Student: The target is a substrate-binding domain-containing protein from Pseudoalteromonas tetraodonis.

Target sequence: MHEVPYSVAPCVLPNYSKAGHLVTSALLTNTLNTLIFIGDNSQTSKAQAAGFIIACEQKKVTEYDVITNAKSSVLQAKQLFNEALVNQPYISAVVCANDIVAHGVLAAAPHLLNSIVSCQHVPVHTGLGYTFTCANINTQELAKRSILVLQEQLQNNTTPVKTLVNVNLQIRETP

Starting binder: QYFSIEDFFIIFYLVYKKGGLPQAKEYIKQMKKNSEYRDHNHDAVILYDEFLEALEEIEKKKKQ

This is the structural model for those sequences.
């Protein structure tokens, strides 16, 4: 159970640190030299980055970095990755906060397609597949749990707690 | 932009506390419209539909 300290309101969140850990661990089968995490300054990205760091430490990856100034833009993520290459020309894999960041990295480095992972899949209503290995959120469970927690808080006036909903690994689909 | 579940939940909680179930449903319907037609954020649309479904289940139980 991954309850967090006091918050002003009860809330139910995906387990973002597990998401970061899962997708990073999926990359760490052998021989990756330099890994980076790309996200922003949000609490979501901070939790994802924490999971990324834990996975790197568990596999004894000695060259990794966390980049936190991405925005919700494919173009900006592309530019950020190209800047990272100046300082780290041997980047072999990228853990992205979400699919938008992942598409930016892919645009900069198409050869890394199999080494780009996403901590938050953005499902497409029209049936597009899984471009990147990613963490999937059970959105139905998130919604139902959120409503139940909210009702309990309003009925019982209990101390607010953050509740985490599990996430699952989805391996990218290949043609 | 990026969808933040934590920010959504905080605002949703406050709307529900102030205006109850009808106001919470209206808030989610408006957020769904914005995400679909303004932001083209299909991930958010799916989540909002799941919230609407959960709220409707609550209304159904209250009538029993």
């Amino acid at each position: 159970m991954h309850e967090v300290p006091y918050s002003v309101a009860p809330c139910v969140l995906p387990n973002y640190s597990k998401a970061g850990h899962l997708v990073t661990s999926a990359l760490l089968t052998n021989t990756l030299n330099t890994l980076i995490f790309i996200g922003d300054n949000s609490q979501t990205s901070k939790a994802q980055a924490a999971g990324f760091i834990i996975a790197c430490e568990q596999k004894k990856v000695t060259e990794y970095d966390v980049i936190t100034n991405a925005k919700s833009s494919v173009l900006q993520a592309k530019q950020l990755f190209n800047e990272a290459l100046v300082n780290q020309p041997y980047i072999s894999a990228v853990v992205c906060a979400n699919d938008i960041v992942a598409h930016g990295v892919l645009a900069a480095a198409p050869h890394l397609l199999n080494s780009i992972v996403s901590c938050q899949h953005v499902p497409v209503h029209t049936g597009l597949g899984y471009t990147f290995t990613c963490a999937n959120i059970n959105t139905q469970e998130l919604a139902k749990r959120s409503i139940l927690v909210l009702q309990e808080q309003l009925q019982n006036n209990t101390t607010p707690v953050k509740t985490l909903v599990n996430v699952n690994l989805q391996i990218r689909e290949t043609p | 932009q990026y969808f933040s579940i934590e920010d959504f939940f905080i605002i949703f909680y406050l709307v529900y506390k102030k205006g109850g179930l009808p106001q919470a449903k209206e808030y989610i319907k408006q957020m769904k419209k914005n995400s679909e037609y303004r932001d083209h954020n299909h991930d958010a649309v799916i989540l909002y539909d799941e919230f609407l479904e959960a709220l409707e289940e609550i209304e159904k139980k209250k009538k029993q």

Tutor: Every structure and outcome here is computed, with nothing measured in a lab.

Student: Does Y2->I + F51->W make the starting binder hold more tightly or more loosely?

Tutor: More loosely, by prediction. The edits alter a loop and helix 3, but neither version docks convincingly, so contacts cannot say why.

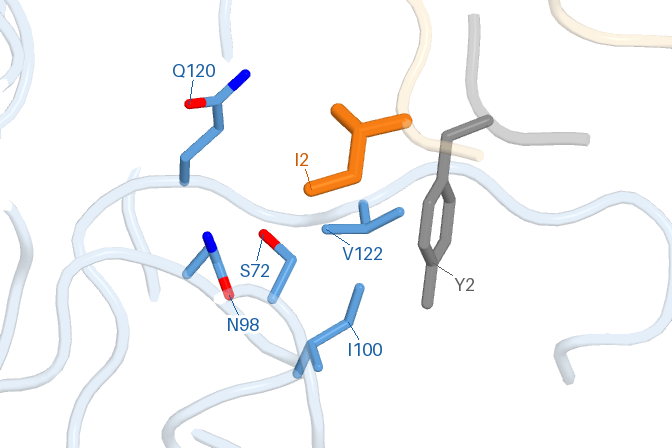
Y2->I near target Q120 and V122, superimposed, with the old side chain gray, the new one orange and target residues blue. In every panel, a dashed line is a polar contact in that particular model; the text goes by what most predictions agree on, which may be fewer bonds.

Student: Is Q1->N + F12->H + F51->I favourable or unfavourable?

Tutor: Unfavourable, in the model. Two phenylalanines give way to smaller side chains, with still no reliable placement to interpret.

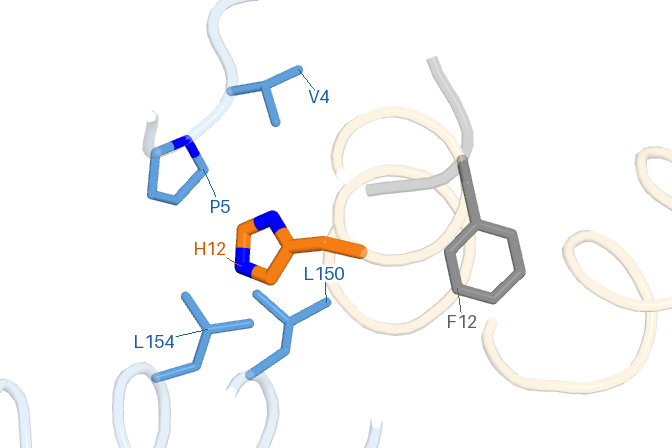
F12->H, superimposed, near target L150 and L154.

Student: Does Y2->D + Y13->E + E50->Y hurt or help?

Tutor: Neither, as computed. Charges and rings are redistributed, but the docking remains uncertain, so the starting design stays the current lead.

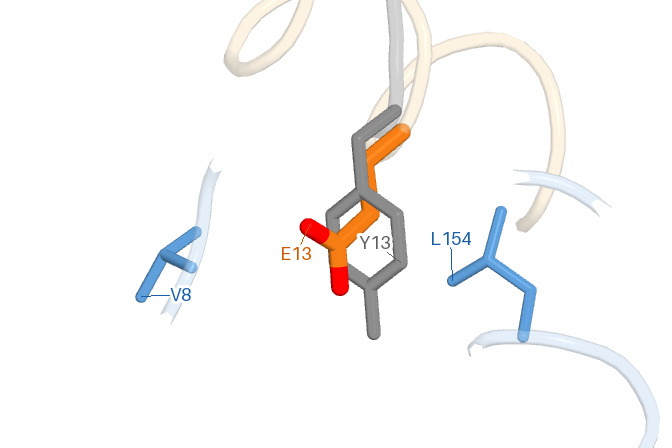
Y13->E, superimposed, near target V8 and L154.

Student: Would A54->L + E57->D be worth keeping?

Tutor: Not especially; predicted binding barely changes. A larger hydrophobe and a shorter acid on helix 3 leave the placement unresolved.

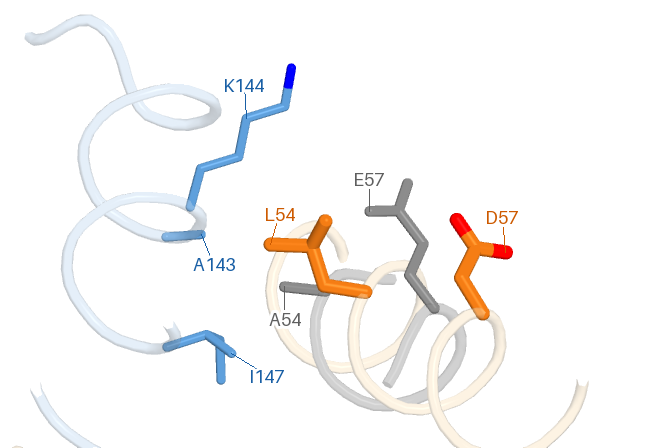
A54->L + E57->D near target A143, K144 and I147.

Student: Is K17->I + L47->A + L55->Y tighter or looser than the current lead?

Tutor: Looser, the prediction says. These edits span helices 1 and 3, again without trustworthy contacts to explain the result.

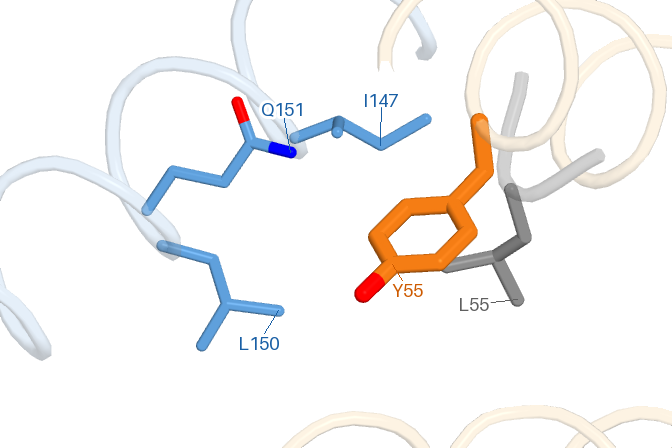
L55->Y near target I147, L150 and Q151.

Student: Is Y16->F + E50->D favourable?

Tutor: Favourable, by prediction, and it becomes the current lead. A defined interface appears. Binder F16, on helix 1, rests against target L154. Binder D50, on helix 3, hydrogen-bonds to target T139 and the backbone of Q140. Losing a hydroxyl may suit the leucine, and a shorter acid may fit those donors, but neither edit is isolated.

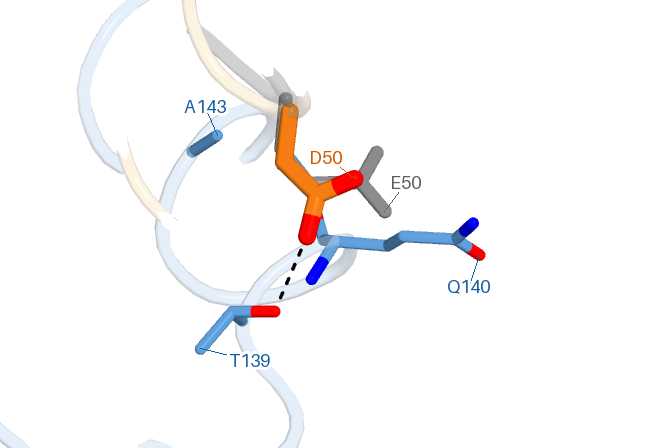
E50->D near target T139, Q140 and A143.

Student: Does F9->Y + L47->N help or hurt?

Tutor: It hurts predicted binding badly, and the docking becomes uncertain. In the current lead, binder F9 lies against target P10, C11 and S146, and binder L47 against target T139. Both edits add polar groups, which may be costly to bury.

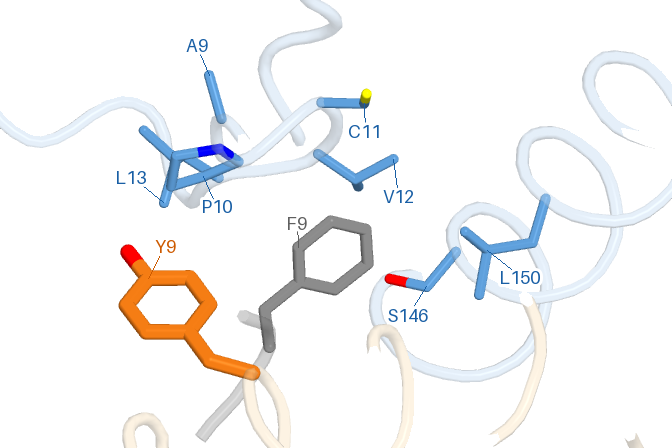
F9->Y, superimposed, near target P10, C11 and S146.

Student: Would Y13->L + F51->P be worth adopting?

Tutor: No, computed binding falls sharply and no clear placement survives. The edits remove binder Y13's ring from target S7, L150 and Q153, and binder F51's from target A143 and S146. Proline may also distort helix 3.

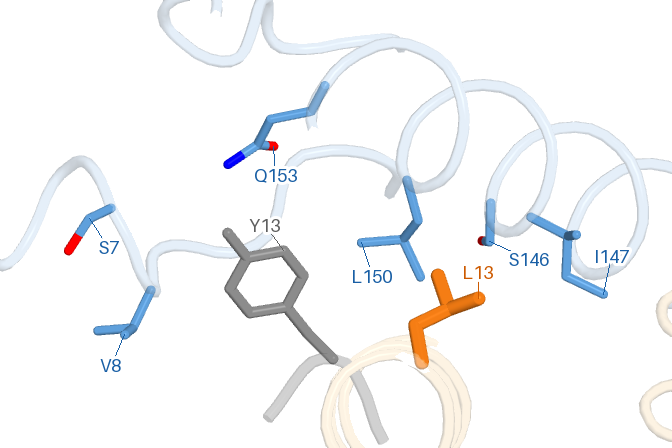
Y13->L, superimposed, near target S7, L150 and Q153.

Student: Tighter or looser with F9->H + I10->Y + D50->M?

Tutor: Far looser in the model, with no dependable docking. Binder I10 has no lasting target contact to lose. However, histidine makes binder position 9 more polar, and methionine cannot reproduce D50's hydrogen bonds, so either could be responsible.

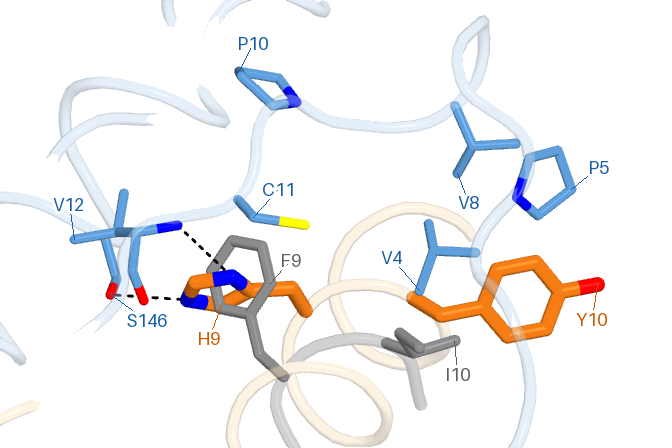
F9->H + I10->Y near target P10, C11 and V12.

Student: How about Y2->R + E6->D, favourable or unfavourable?

Tutor: Unfavourable, as predicted, and the placement turns doubtful. Binder Y2 touches target S72 in the current lead, and binder E6 touches target L13. Aspartate may lack the reach, though the added arginine could matter too.

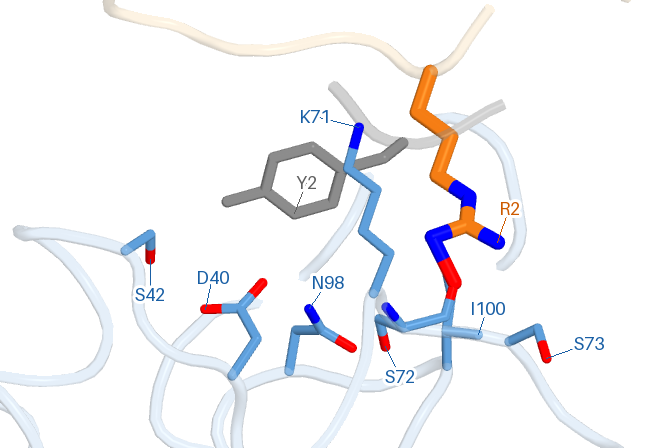
Y2->R near target D40, S72 and N98.

Student: Does K17->V + D50->F + A54->F hurt or help?

Tutor: It hurts, by computation, leaving the docking unsettled. Valine shortens binder K17, which reaches target L154, and phenylalanine cannot make D50's hydrogen bonds. Binder A54 sits against target A143 and K144, where a ring may be crowded.

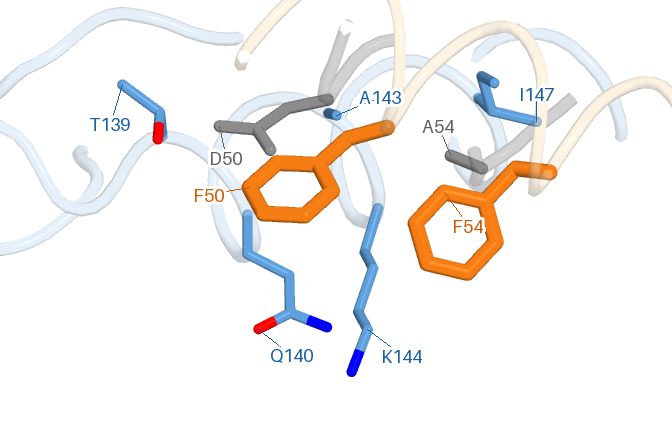
D50->F + A54->F near target T139, Q140, A143 and K144.

Student: Is I5->T + I46->L + A54->G worth keeping?

Tutor: No, predicted binding drops steeply, and the interface loses definition. In the current lead, binder I5 meets target P14 and L142, while binder I46 meets target V122, P123 and V124. Threonine adds polarity, leucine changes the shape, and glycine removes A54's methyl and may loosen helix 3.

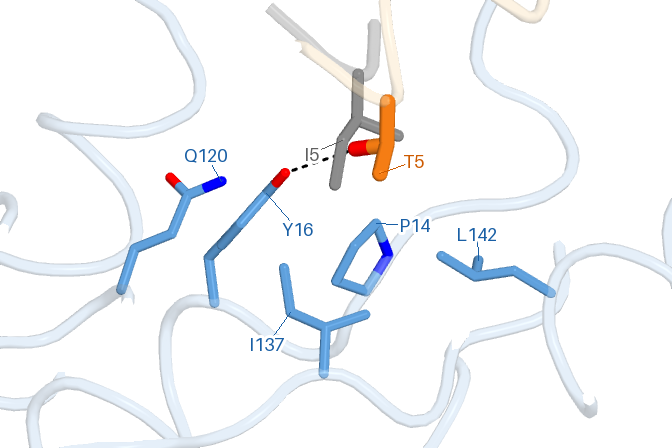
I5->T near target P14, I137 and L142.

Student: Does Y2->V + L14->A + L47->V bind more tightly or more loosely?

Tutor: Much more tightly, by prediction, making it the current lead. Binder V2 gives up the contact with target S72, binder position 14 stays off the interface, and binder V47 still meets target T139. The binder shifts, bringing its Y13 onto target L154, F16 onto target Q151 and V45 onto target P14, while some other contacts lapse. Smaller side chains may allow better seating, but the credit cannot be divided.

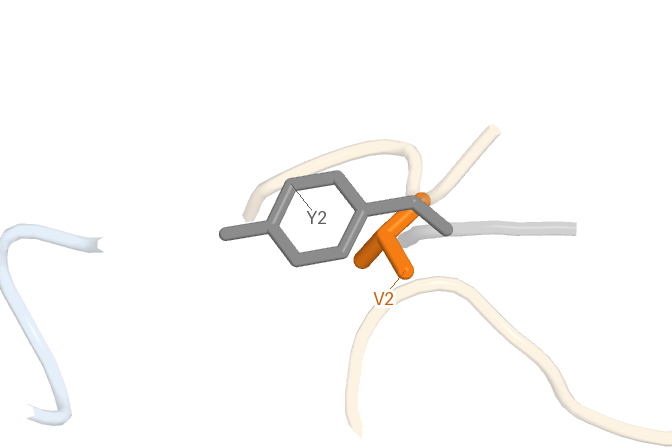
Y2->V, superimposed, with no target residue close enough to draw.

Student: Is Y13->D + D43->Q + L55->V favourable?

Tutor: Strongly unfavourable, in the model. Binder Y13 spans target A9, P10, L150 and L154, whereas aspartate retains only L150, probably a poor match for this nonpolar patch. Binder Q43 trades D43's hydrogen bonds with target Y16 and Q120 for contact with V122 and P123. Binder V55 still touches target I147, but the whole binder moves.

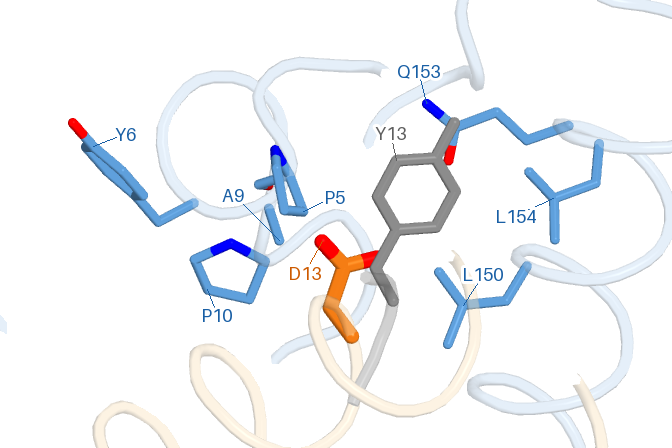
Y13->D near target A9, P10, L150 and L154.

Student: Help or harm from D43->N + L55->P + I58->V?

Tutor: Severe harm to predicted binding. Binder N43 loses both hydrogen bonds and only rests on target P123. Binder P55 and V58 still meet target I147, but proline may bend helix 3. The binder shifts, its F9 leaves target C11 and V12, and its K61 approaches the like-charged target K144.

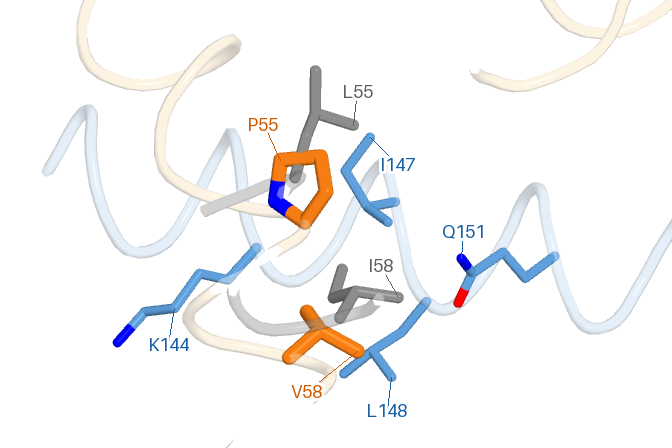
I58->V + L55->P, superimposed, near target K144, I147 and Q151.

Student: Would I5->F + D43->Y be worth adopting?

Tutor: Yes, computed binding improves, so this is now the current lead. Binder position 5 moves from target L13 to P14 and L142, a nonpolar spot that binder V45 vacates. Binder Y43 loses the hydrogen bond to target Y16 but keeps the one to Q120 while lying against V122 and P123, a combination neither amide achieved. Binder E6 also gains a salt bridge with target K162. Either ring may contribute.

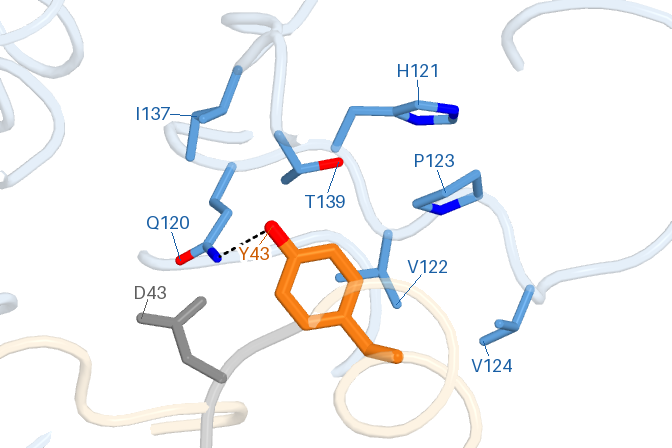
D43->Y, superimposed, near target Q120, V122 and P123.

Student: Tighter or looser with P22->A + H42->P + I58->A?

Tutor: Tighter, by prediction, and it becomes the current lead. Binder position 22, on helix 2, has no persistent target contact either way. Binder P42 loses histidine's faint touch on target V124, and binder A58 only grazes target I147 and Q151, where isoleucine pressed on I147. The contacts do not explain the gain.

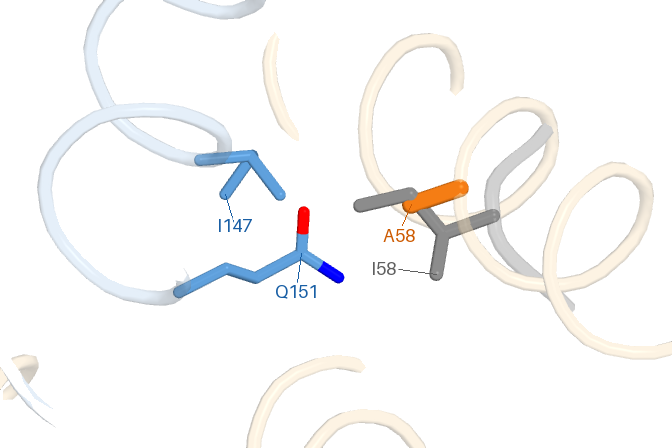
I58->A near target I147 and Q151.

Student: Is V47->H + F51->H + E57->N favourable or unfavourable?

Tutor: Very unfavourable, as modelled. Binder F51 covers target L142, A143, S146 and I147, whereas histidine keeps A143 and hydrogen-bonds to S146. That bond probably cannot repay the lost hydrophobic contact. Binder H47 also leans more on target T139, and binder N57 loses E57's slight contact with target K144, so the blame may be shared.

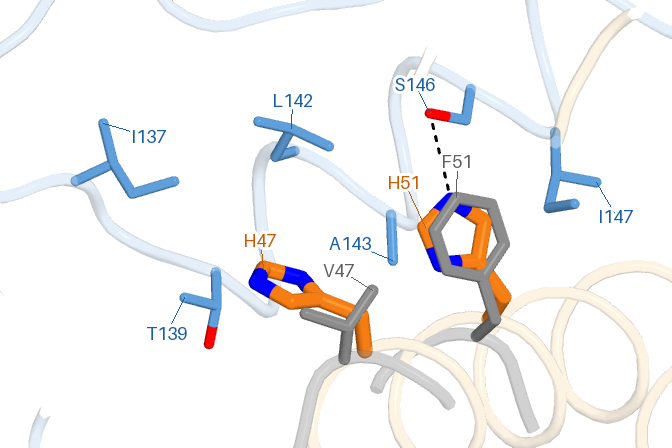
F51->H + V47->H near target T139, L142, S146 and I147.

Student: Which design comes out best overall?

Tutor: The current lead, predicted to bind far better than the start. It carries Y2->V + I5->F + L14->A + Y16->F + P22->A + H42->P + D43->Y + L47->V + E50->D + I58->A.

Its sequence: QVFSFEDFFIIFYAVFKKGGLAQAKEYIKQMKKNSEYRDHNPYAVIVYDDFLEALEEAEKKKKQ

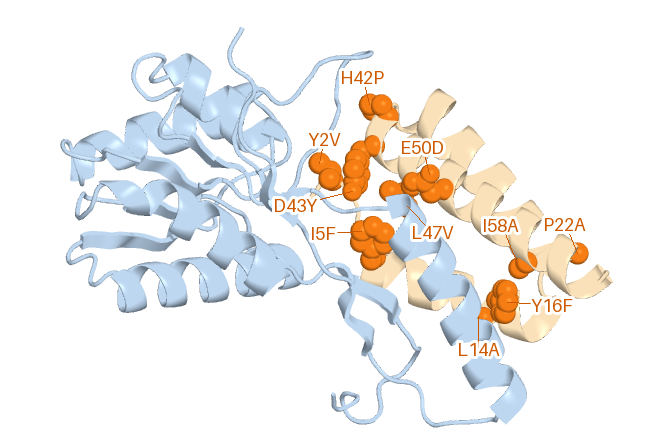
The whole final complex, with the target pale blue, the binder pale orange and side chains that differ from the start as orange spheres.

Student: What does this target want from a binder?

Tutor: The predictions favour aromatic side chains over the target helix running from T139 to L154 and the neighbouring strand. On binder helix 1, F5 covers target P14 and L142, F9 covers C11, V12 and S146, and F12, Y13 and F16 surround L150, with the latter two reaching L154. On binder helix 3, F51 and L55 meet target I147, small A54 fits against A143 and K144, and Y43 lies on V122 and P123.

Polar contacts complete the fit: binder D50 with target T139 and Q140, binder E6 with target K162, and binder Y13's hydrogen bond with target Q153.

Since the edits all come in groups, the warnings are inferences. The predictions argue against more polar residues at binder positions 5, 9, 47 and 51, losing the ring at 13, replacing D50 with a hydrophobe, and putting proline at 51 or 55, within helix 3.